Student: Which surface of the target does this binder cover? The target is the bacterial UPF0352 protein Tola_0924: MPILSKYSTEQIESLMQELQGVLQAHNASVDLGLLALGNLATHIINKQVPEALRADVASSFAQALQQSITVTKKVIQ

The starting design is a 74-residue minibinder: NSIREMLEAVKEAQEEMYEEYKEMIEELAKEAEKAGKGKKEEIIRKIKRLIIQMFAKHLELFMEVVEEVEEENQ

Structure prediction before any mutation:
Amino acid sequence: MPILSKYSTEQIESLMQELQGVLQAHNASVDLGLLALGNLATHIINKQVPEALRADVASSFAQALQQSITVTKKVIQ
Amino acid sequence: NSIREMLEAVKEAQEEMYEEYKEMIEELAKEAEKAGKGKKEEIIRKIKRLIIQMFAKHLELFMEVVEEVEEENQ
Repeated sequence: MPILSKYSTEQIESLMQELQGVLQAHNASVDLGLLALGNLATHIINKQVPEALRADVASSFAQALQQSITVTKKVIQ
Repeated sequence: NSIREMLEAVKEAQEEMYEEYKEMIEELAKEAEKAGKGKKEEIIRKIKRLIIQMFAKHLELFMEVVEEVEEENQ
């Protein structure tokens, strides 16, 4: 059995929809959207993660993104 | 040190979790290729939700280390 998240998929999808709505309201293209999300992720990590672990959290986030893109490509393409 | 050991354990857990999710998603993808239109759409939705859960669990495994380090520093 795969390990399941403590957050429901519905909670995650709801937050994603709200964030997408904000980007749409700003007419954010891909580059502006990624710039905003990237800088916000950096801010969250610097604010909430102990300094000794920040690089590892950033690396883990990047890996999760890459894995999600890889799996999506194999299935939906 | 203890933090290094925790980080190594998290990496192993993340790799195992990724392989489990990948295998399950690949099996669902094979089922989707054989399914009729309505069933295929249902399977694809299930796969998309699993990818969301995989991303979330990957981060949650790491955040367990962050929480442990914060507790030890209290």

Tutor: Its two helices lie along the target's C-terminal helical stretch and reach across to the first helix and N-terminal loop. Every structure and binding effect we discuss is computed, not measured. Each round makes swaps in the parent, meaning the best binder so far.

Student: What happens to binding when the binder carries Leu7Asp/Tyr18Gln/Leu59Ala?

Tutor: It is predicted to deteriorate sharply. In the parent, Leu7 rests on target Leu53, Tyr18 on target Gln67 and Val71, and Leu59 on target Phe61. The variant cannot be placed reliably, so its contacts are unknown. Each swap removes nonpolar surface from a hydrophobic contact, which plausibly explains the loss.

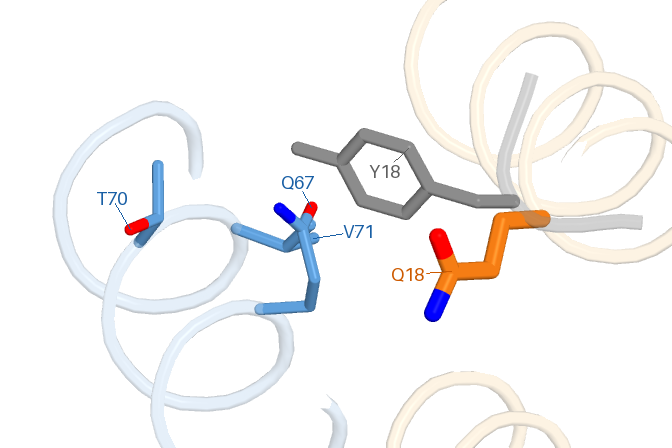
Tyr18Gln, with the old side chain gray, the new one orange, and target Gln67, Thr70 and Val71 blue. These views use one predicted model apiece and draw its polar contacts as dashes; the text goes by what most predictions agree on, which may be fewer bonds.

Student: Does Leu7His/Gln53Phe/Phe55Trp bind more tightly than the parent?

Tutor: No, far less tightly, by prediction, and no dependable binding arrangement emerges. The parent's Gln53 hydrogen-bonds to target Thr9, which a phenylalanine side chain cannot do. Its Phe55 fits against target Phe61, Ala64 and Leu65, where tryptophan may be too bulky. Histidine also brings polarity beside target Leu53, so any of these swaps could be responsible.

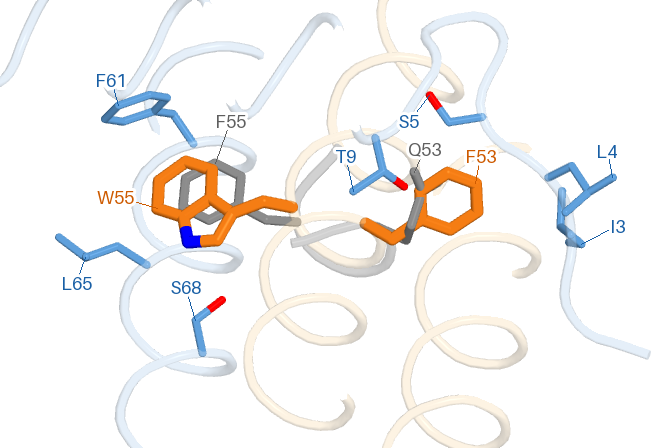
Phe55Trp and Gln53Phe, with target Leu4, Thr9, Phe61 and Leu65.

Student: Tell me plainly whether Phe55Tyr helps or harms.

Tutor: It harms predicted binding. The ring, on binder helix 2, keeps target Ala64 and Leu65 but loses Phe61. New contacts elsewhere with the target's N-terminal loop don't compensate. Tyrosine adds only a hydroxyl, so this hydrophobic patch seems to tolerate a polar group poorly.

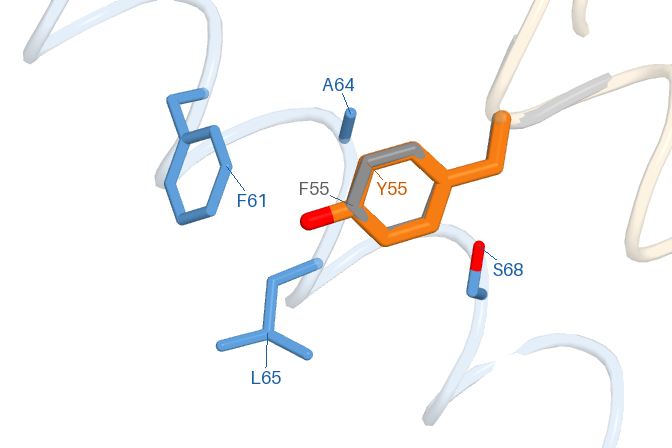
Phe55Tyr among target Phe61, Ala64, Leu65 and Ser68.

Student: Claim: Lys57Arg makes a better binder than the parent. Agree or disagree?

Tutor: Agree, it is predicted to bind better, and it becomes the parent. The lysine on helix 2 only grazes target Leu4 and Ser5. Arginine lies against target Ile3, Leu4 and Ser5 and hydrogen-bonds to the Ile3 backbone. Its broad guanidinium group probably suits a loop with exposed backbone. The gain comes despite binder Glu26 losing its salt bridge to target Lys74.

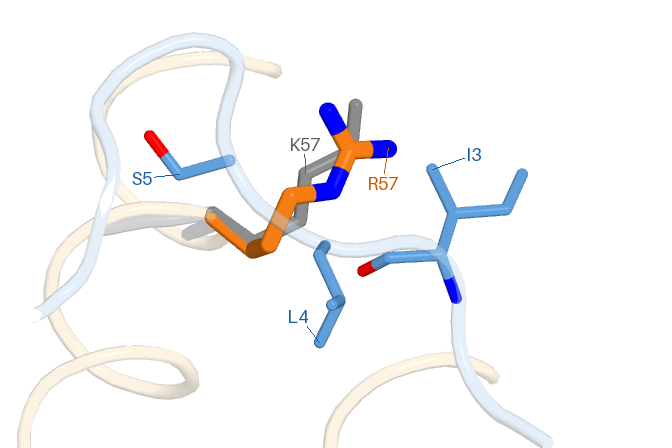
Lys57Arg beside target Ile3, Leu4 and Ser5.

Student: Summarise the binding consequence of Glu20Asp/Ile44Phe/Glu60Ser.

Tutor: Reduced binding, as modelled. Binder Glu60 hydrogen-bonds to target Ser5 and the Lys6 backbone, whereas serine hardly reaches them. Shortening binder Glu20 gives up target Pro2. The new Phe44 finds target Val75, but that apparently cannot offset a looser hold on the loop.

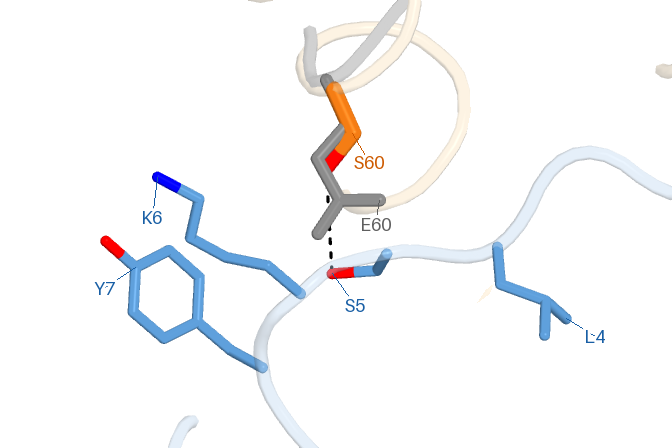
Glu60Ser beside target Leu4, Ser5, Lys6 and Tyr7.

Student: Tell me if Tyr21Trp/Glu60Arg/Val65Ala/Glu67Ile compromises binding.

Tutor: Yes, severely, in the prediction, leaving no trustworthy complex to inspect. In the parent, Tyr21 and Glu60 hydrogen-bond to the target's loop, Val65 touches target Leu53, and Glu67 brushes target Lys6. Arg60 would replace a hydrogen-bond acceptor with a positive charge near that lysine. That is a plausible cause, though the other swaps may contribute.

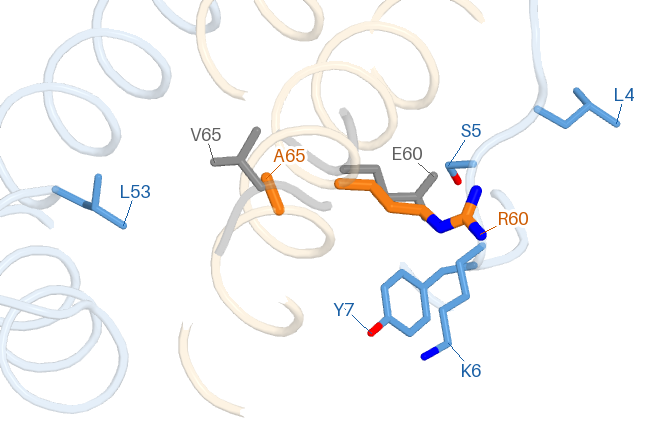
Glu60Arg and Val65Ala, with target Ser5, Lys6 and Leu53.

Student: What happens with Lys48Ala/Ile52Met/Phe62Trp?

Tutor: Binding is expected to deteriorate greatly. The parent's Lys48 leans on target Ile76, its Ile52 on target Ile12, Glu13 and Met16, and its Phe62 on target Asp56, Val57 and Ser60. The variant's placement is too uncertain to show what fails. Tryptophan might crowd the target helix, and flexible methionine might fit less snugly than isoleucine.

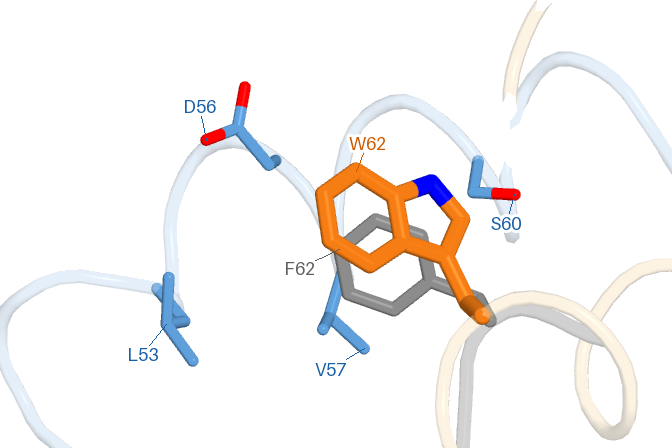
Phe62Trp near target Leu53, Asp56, Val57 and Ser60.

Student: Does Lys11Arg bind more tightly than the parent?

Tutor: No, about as tightly, by prediction, so the parent stays. Lys11, on binder helix 1, has no lasting partner, while arginine forms a salt bridge with target Asp56. Meanwhile binder Val65 loses target Leu53. These changes may cancel, or the bridge may be worth little where water competes for the charges.

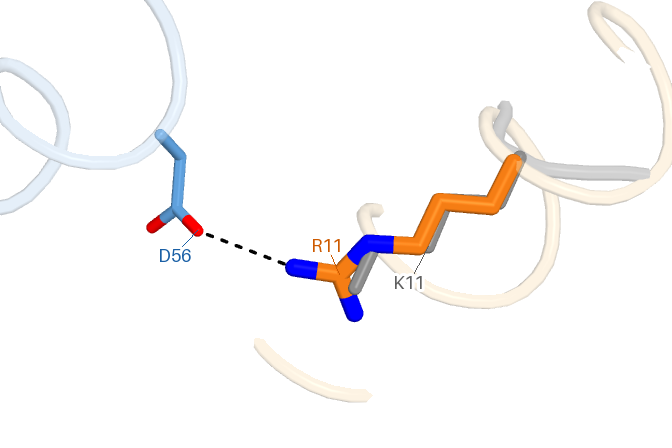
Lys11Arg near target Asp56.

Student: Does Ile3Val/Arg49Lys/His58Gln help or harm?

Tutor: It harms computed binding badly. Binder His58 hydrogen-bonds to target Ser60 and Gln67 and sits against Gln63 and Ala64; glutamine keeps only Ala64 and the Gln67 bond. At binder position 49, lysine retains target Thr9 but loses the salt bridge to Glu13. Binder position 3 skims target Leu53 either way, so the helix 2 swaps are the likelier causes, conservative as they look.

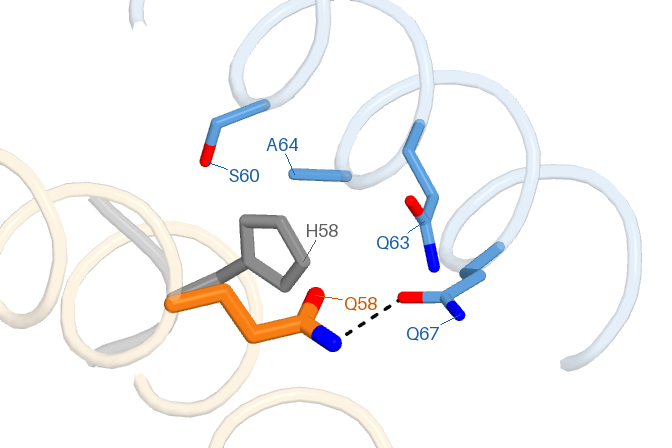
His58Gln among target Ser60, Gln63, Ala64 and Gln67.

Student: Claim: Asn1Pro/Tyr21Phe/Phe62Ile improves on the parent. Agree or disagree?

Tutor: Agree, modelled binding is better, and all three swaps carry forward. Binder position 1 stays out of contact. The new Phe21 gives up tyrosine's hydrogen bond to the target Ile3 backbone, keeping target Pro2 and adding Leu4. Binder Ile62 meets the same target residues as phenylalanine: Asp56, Val57 and Ser60. A smaller side chain may let the helices settle together, but this round cannot assign the credit.

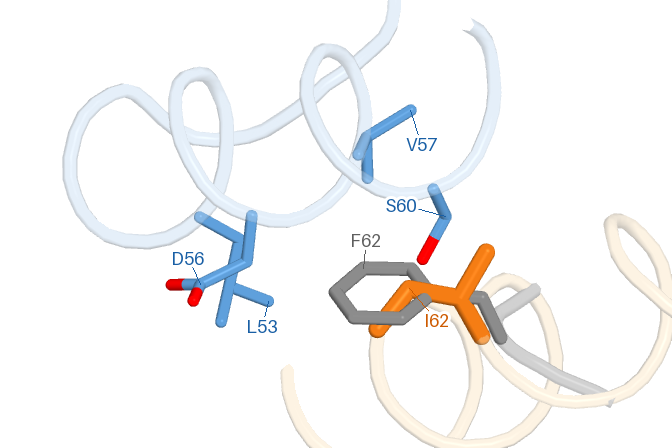
Phe62Ile near target Leu53, Asp56, Val57 and Ser60.

Student: Sum up the effect of Ile62Arg.

Tutor: Greatly reduced binding is predicted. Arginine still lies against target Asp56, Val57 and Ser60, while binder His58 trades a hydrogen bond to target Gln67 for one to Ser60. These contacts hardly explain so large a drop. Perhaps the charge is partly buried without a partner, since no salt bridge to target Asp56 appears.

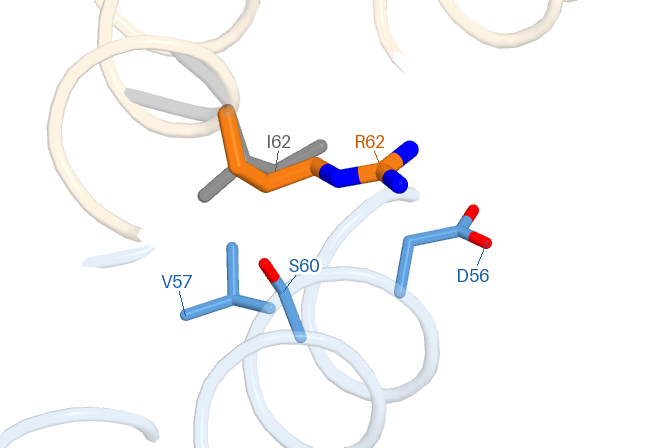
Ile62Arg against target Asp56, Val57 and Ser60.

Student: Does Phe21Tyr compromise binding?

Tutor: No, predicted binding is about level, and the parent keeps Phe21. Phenylalanine touches target Pro2 and Leu4, whereas the restored tyrosine has no consistent contact, so that packing seems dispensable. This reversal also suggests that the earlier gain owes more to Phe62Ile, although Asn1Pro remains untested alone.

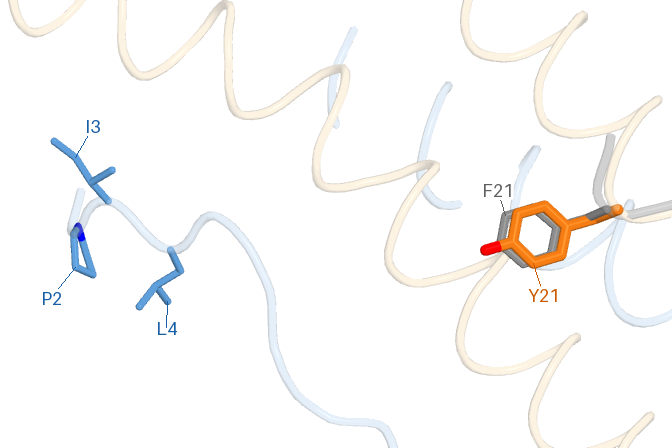
Phe21Tyr beside target Pro2, Ile3 and Leu4.

Student: What happens when the binder carries Glu26Leu/Leu59Ile/Glu70Lys?

Tutor: Binding is predicted to improve, and this becomes the parent. Binder Lys70 keeps the contact with target Pro50 and adds a hydrogen bond to the target Gln48 backbone; lysine can donate to a carbonyl, as glutamate cannot. Binder Ile59 meets target Phe61 as leucine does, and binder Leu26 only skirts target Lys74 and Val75. The new bond or a subtly better fit could account for the gain.

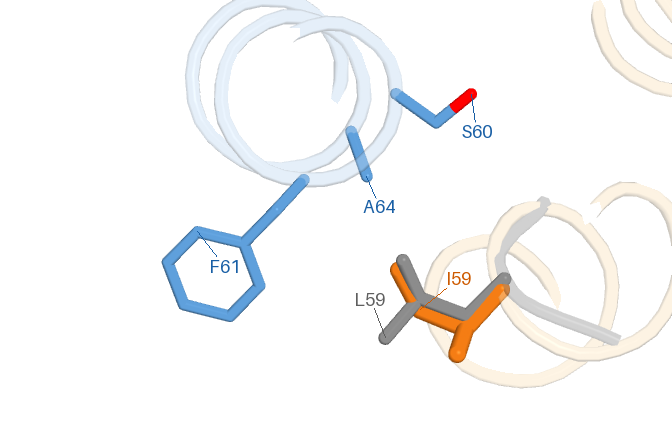
Leu59Ile near target Ser60, Phe61 and Ala64.

Student: Does Lys22Tyr/Met24Leu/Met54Phe/Phe55Tyr bind more tightly than this parent?

Tutor: No, much less tightly in the model. Binder Tyr55 hydrogen-bonds to the target Phe61 backbone but again loses the packing against that residue. Met54Phe keeps target Gln67 but loses Val71, and Met24Leu lets go of target Met1 and Pro2. Lys22Tyr replaces a like charge near target Lys74 with a packing contact, yet the lost hydrophobic contacts appear to dominate.

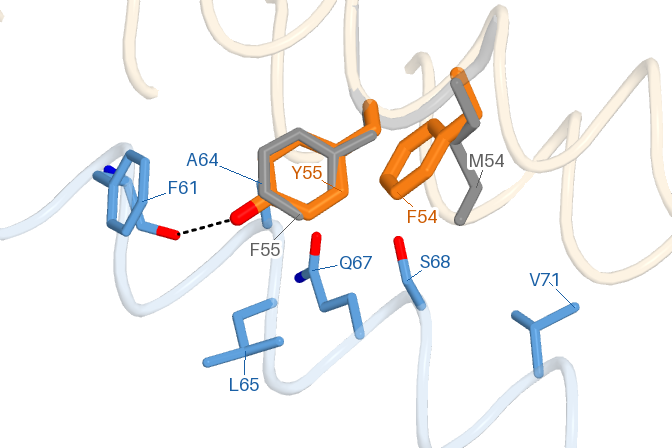
Phe55Tyr and Met54Phe, with target Phe61, Leu65, Gln67 and Val71.

Student: Plainly, does Gln14Tyr/Ile52Leu/Lys70His help or harm?

Tutor: It harms expected binding. Binder positions 14 and 70 keep their hydrogen bonds, to target Ser60 and the Gln48 backbone respectively. The visible loss is at binder position 52: isoleucine spans target Thr9, Ile12, Glu13 and Met16, while leucine reaches only Ile12. The two are isomers, so branching may matter here, though that swap is not isolated.

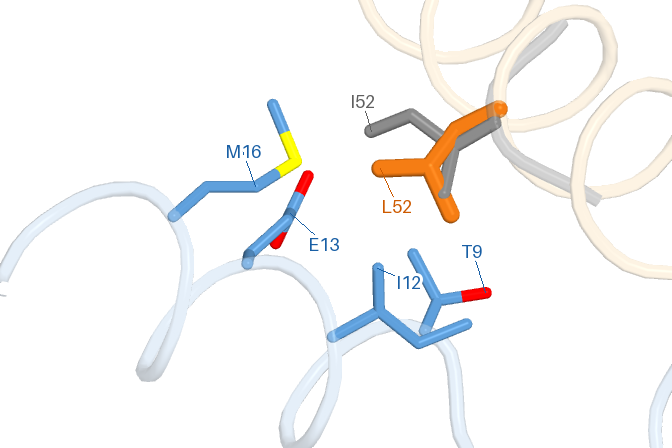
Ile52Leu against target Thr9, Ile12, Glu13 and Met16.

Student: Claim: Glu20Gln/Phe55Tyr/Ala56Val beats the parent. Agree or disagree?

Tutor: Disagree; it is predicted to bind worse. Binder Tyr55 again exchanges packing against target Phe61 for a backbone hydrogen bond. Binder Val56 gains fuller contact with target Ile12, but Glu20Gln loses target Pro2, and binder Gln53 loses part of its hold on the loop. Since Phe55Tyr is unfavorable alone, it is the leading suspect.

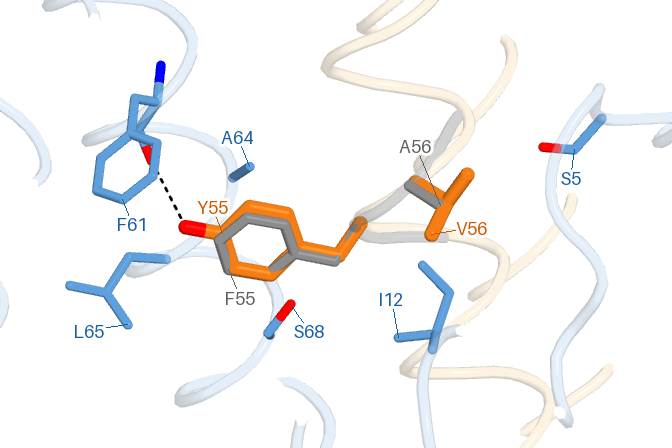
Phe55Tyr and Ala56Val, with target Ser5, Ile12, Phe61 and Leu65.

Student: Summarise what Lys11Arg/Lys22Glu/Glu33Arg/Glu60Asp does.

Tutor: It enhances predicted binding, and all four swaps are kept. Lys22Glu turns a like-charge pairing with target Lys74 into a salt bridge and adds contact with target Val71. Binder position 33, previously unengaged, now hydrogen-bonds to the backbone of target Val75 and Gln77. Binder Asp60 preserves glutamate's bonds to the loop. Binder Arg11 pairs with target Asp56, but that swap is neutral alone in an earlier parent, so the new links to the target's C-terminal end are the likelier explanation.

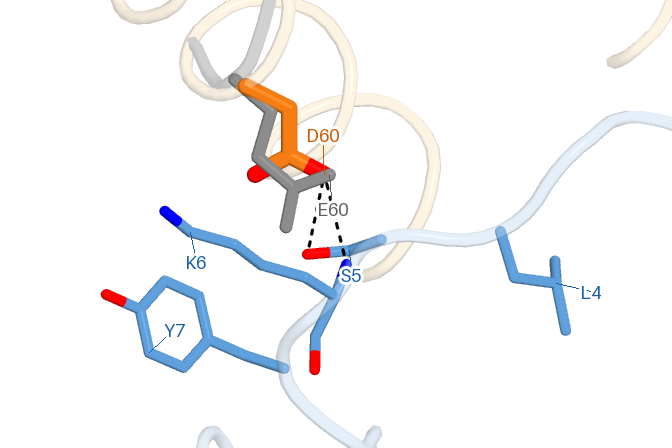
Glu60Asp beside target Leu4, Ser5, Lys6 and Tyr7.

Student: Tell me if Tyr18Gln/Arg49Phe/Ile59Arg compromises binding.

Tutor: Yes, computed binding is heavily compromised. Ile59Arg leaves target Phe61 for Tyr7 and puts a positive charge near target Lys6. Arg49Phe touches target Leu4 and Thr9 but forfeits the salt bridges to Glu10 and Glu13. Tyr18Gln hydrogen-bonds to target Gln67 but loses Val71. Both packing and charge pairing seem to suffer.

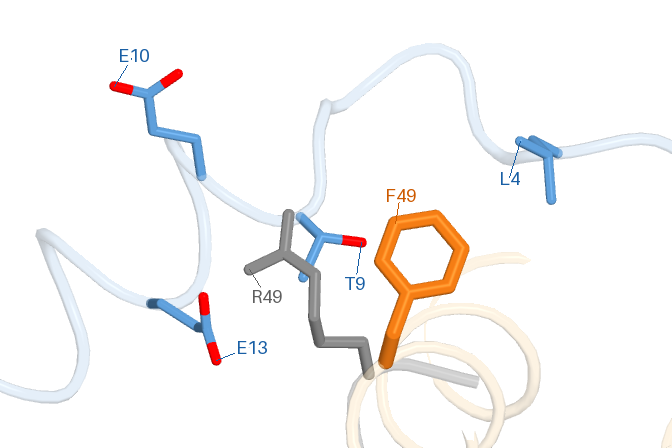
Arg49Phe near target Leu4, Thr9, Glu10 and Glu13.

Student: Which design comes out best overall?

Tutor: The one combining Lys57Arg, Asn1Pro/Tyr21Phe/Phe62Ile, Glu26Leu/Leu59Ile/Glu70Lys and Lys11Arg/Lys22Glu/Glu33Arg/Glu60Asp. It is predicted to bind far better than the start, with a confidently modelled interface. Its sequence is: PSIREMLEAVREAQEEMYEEFEEMILELAKEARKAGKGKKEEIIRKIKRLIIQMFARHIDLIMEVVEEVKEENQ

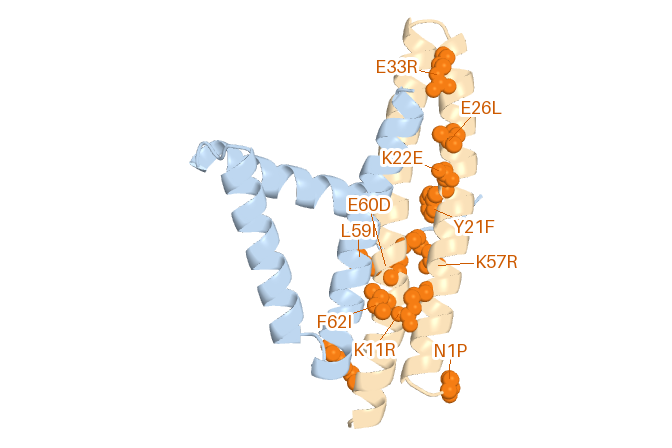
The whole final complex, with the target pale blue, the binder pale orange, and side chains that differ from the start as orange spheres.

Student: So what does this target want from a binder?

Tutor: The predictions favor a closely fitted hydrophobic core on binder helix 2: Phe55 and Ile59 against target Phe61, Ile52 against target Ile12 and Met16, Met54 against target Val71, and Ile62 against target Val57. From helix 1, Leu7 and Tyr18 extend it over target Leu53 and Val71.

Around that core, they favor matched polar partners. Binder Arg57 and an acidic residue at position 60 hold the target's N-terminal loop, and Lys57Arg is the only gain shown by a lone swap. Binder His58 bonds to target Gln67, Arg49 pairs with target Glu10 and Glu13, and Glu22 with target Lys74, while binder Arg33 and Lys70 reach target backbone at the edges. Support for those choices comes from grouped swaps, so it is less certain.

The clearest things to avoid are tyrosine at binder position 55 and arginine at 62. More tentatively, the predictions disfavor tryptophan at either site, positive charge at 59 or 60, and trading hydrophobic packing for an extra hydrogen bond.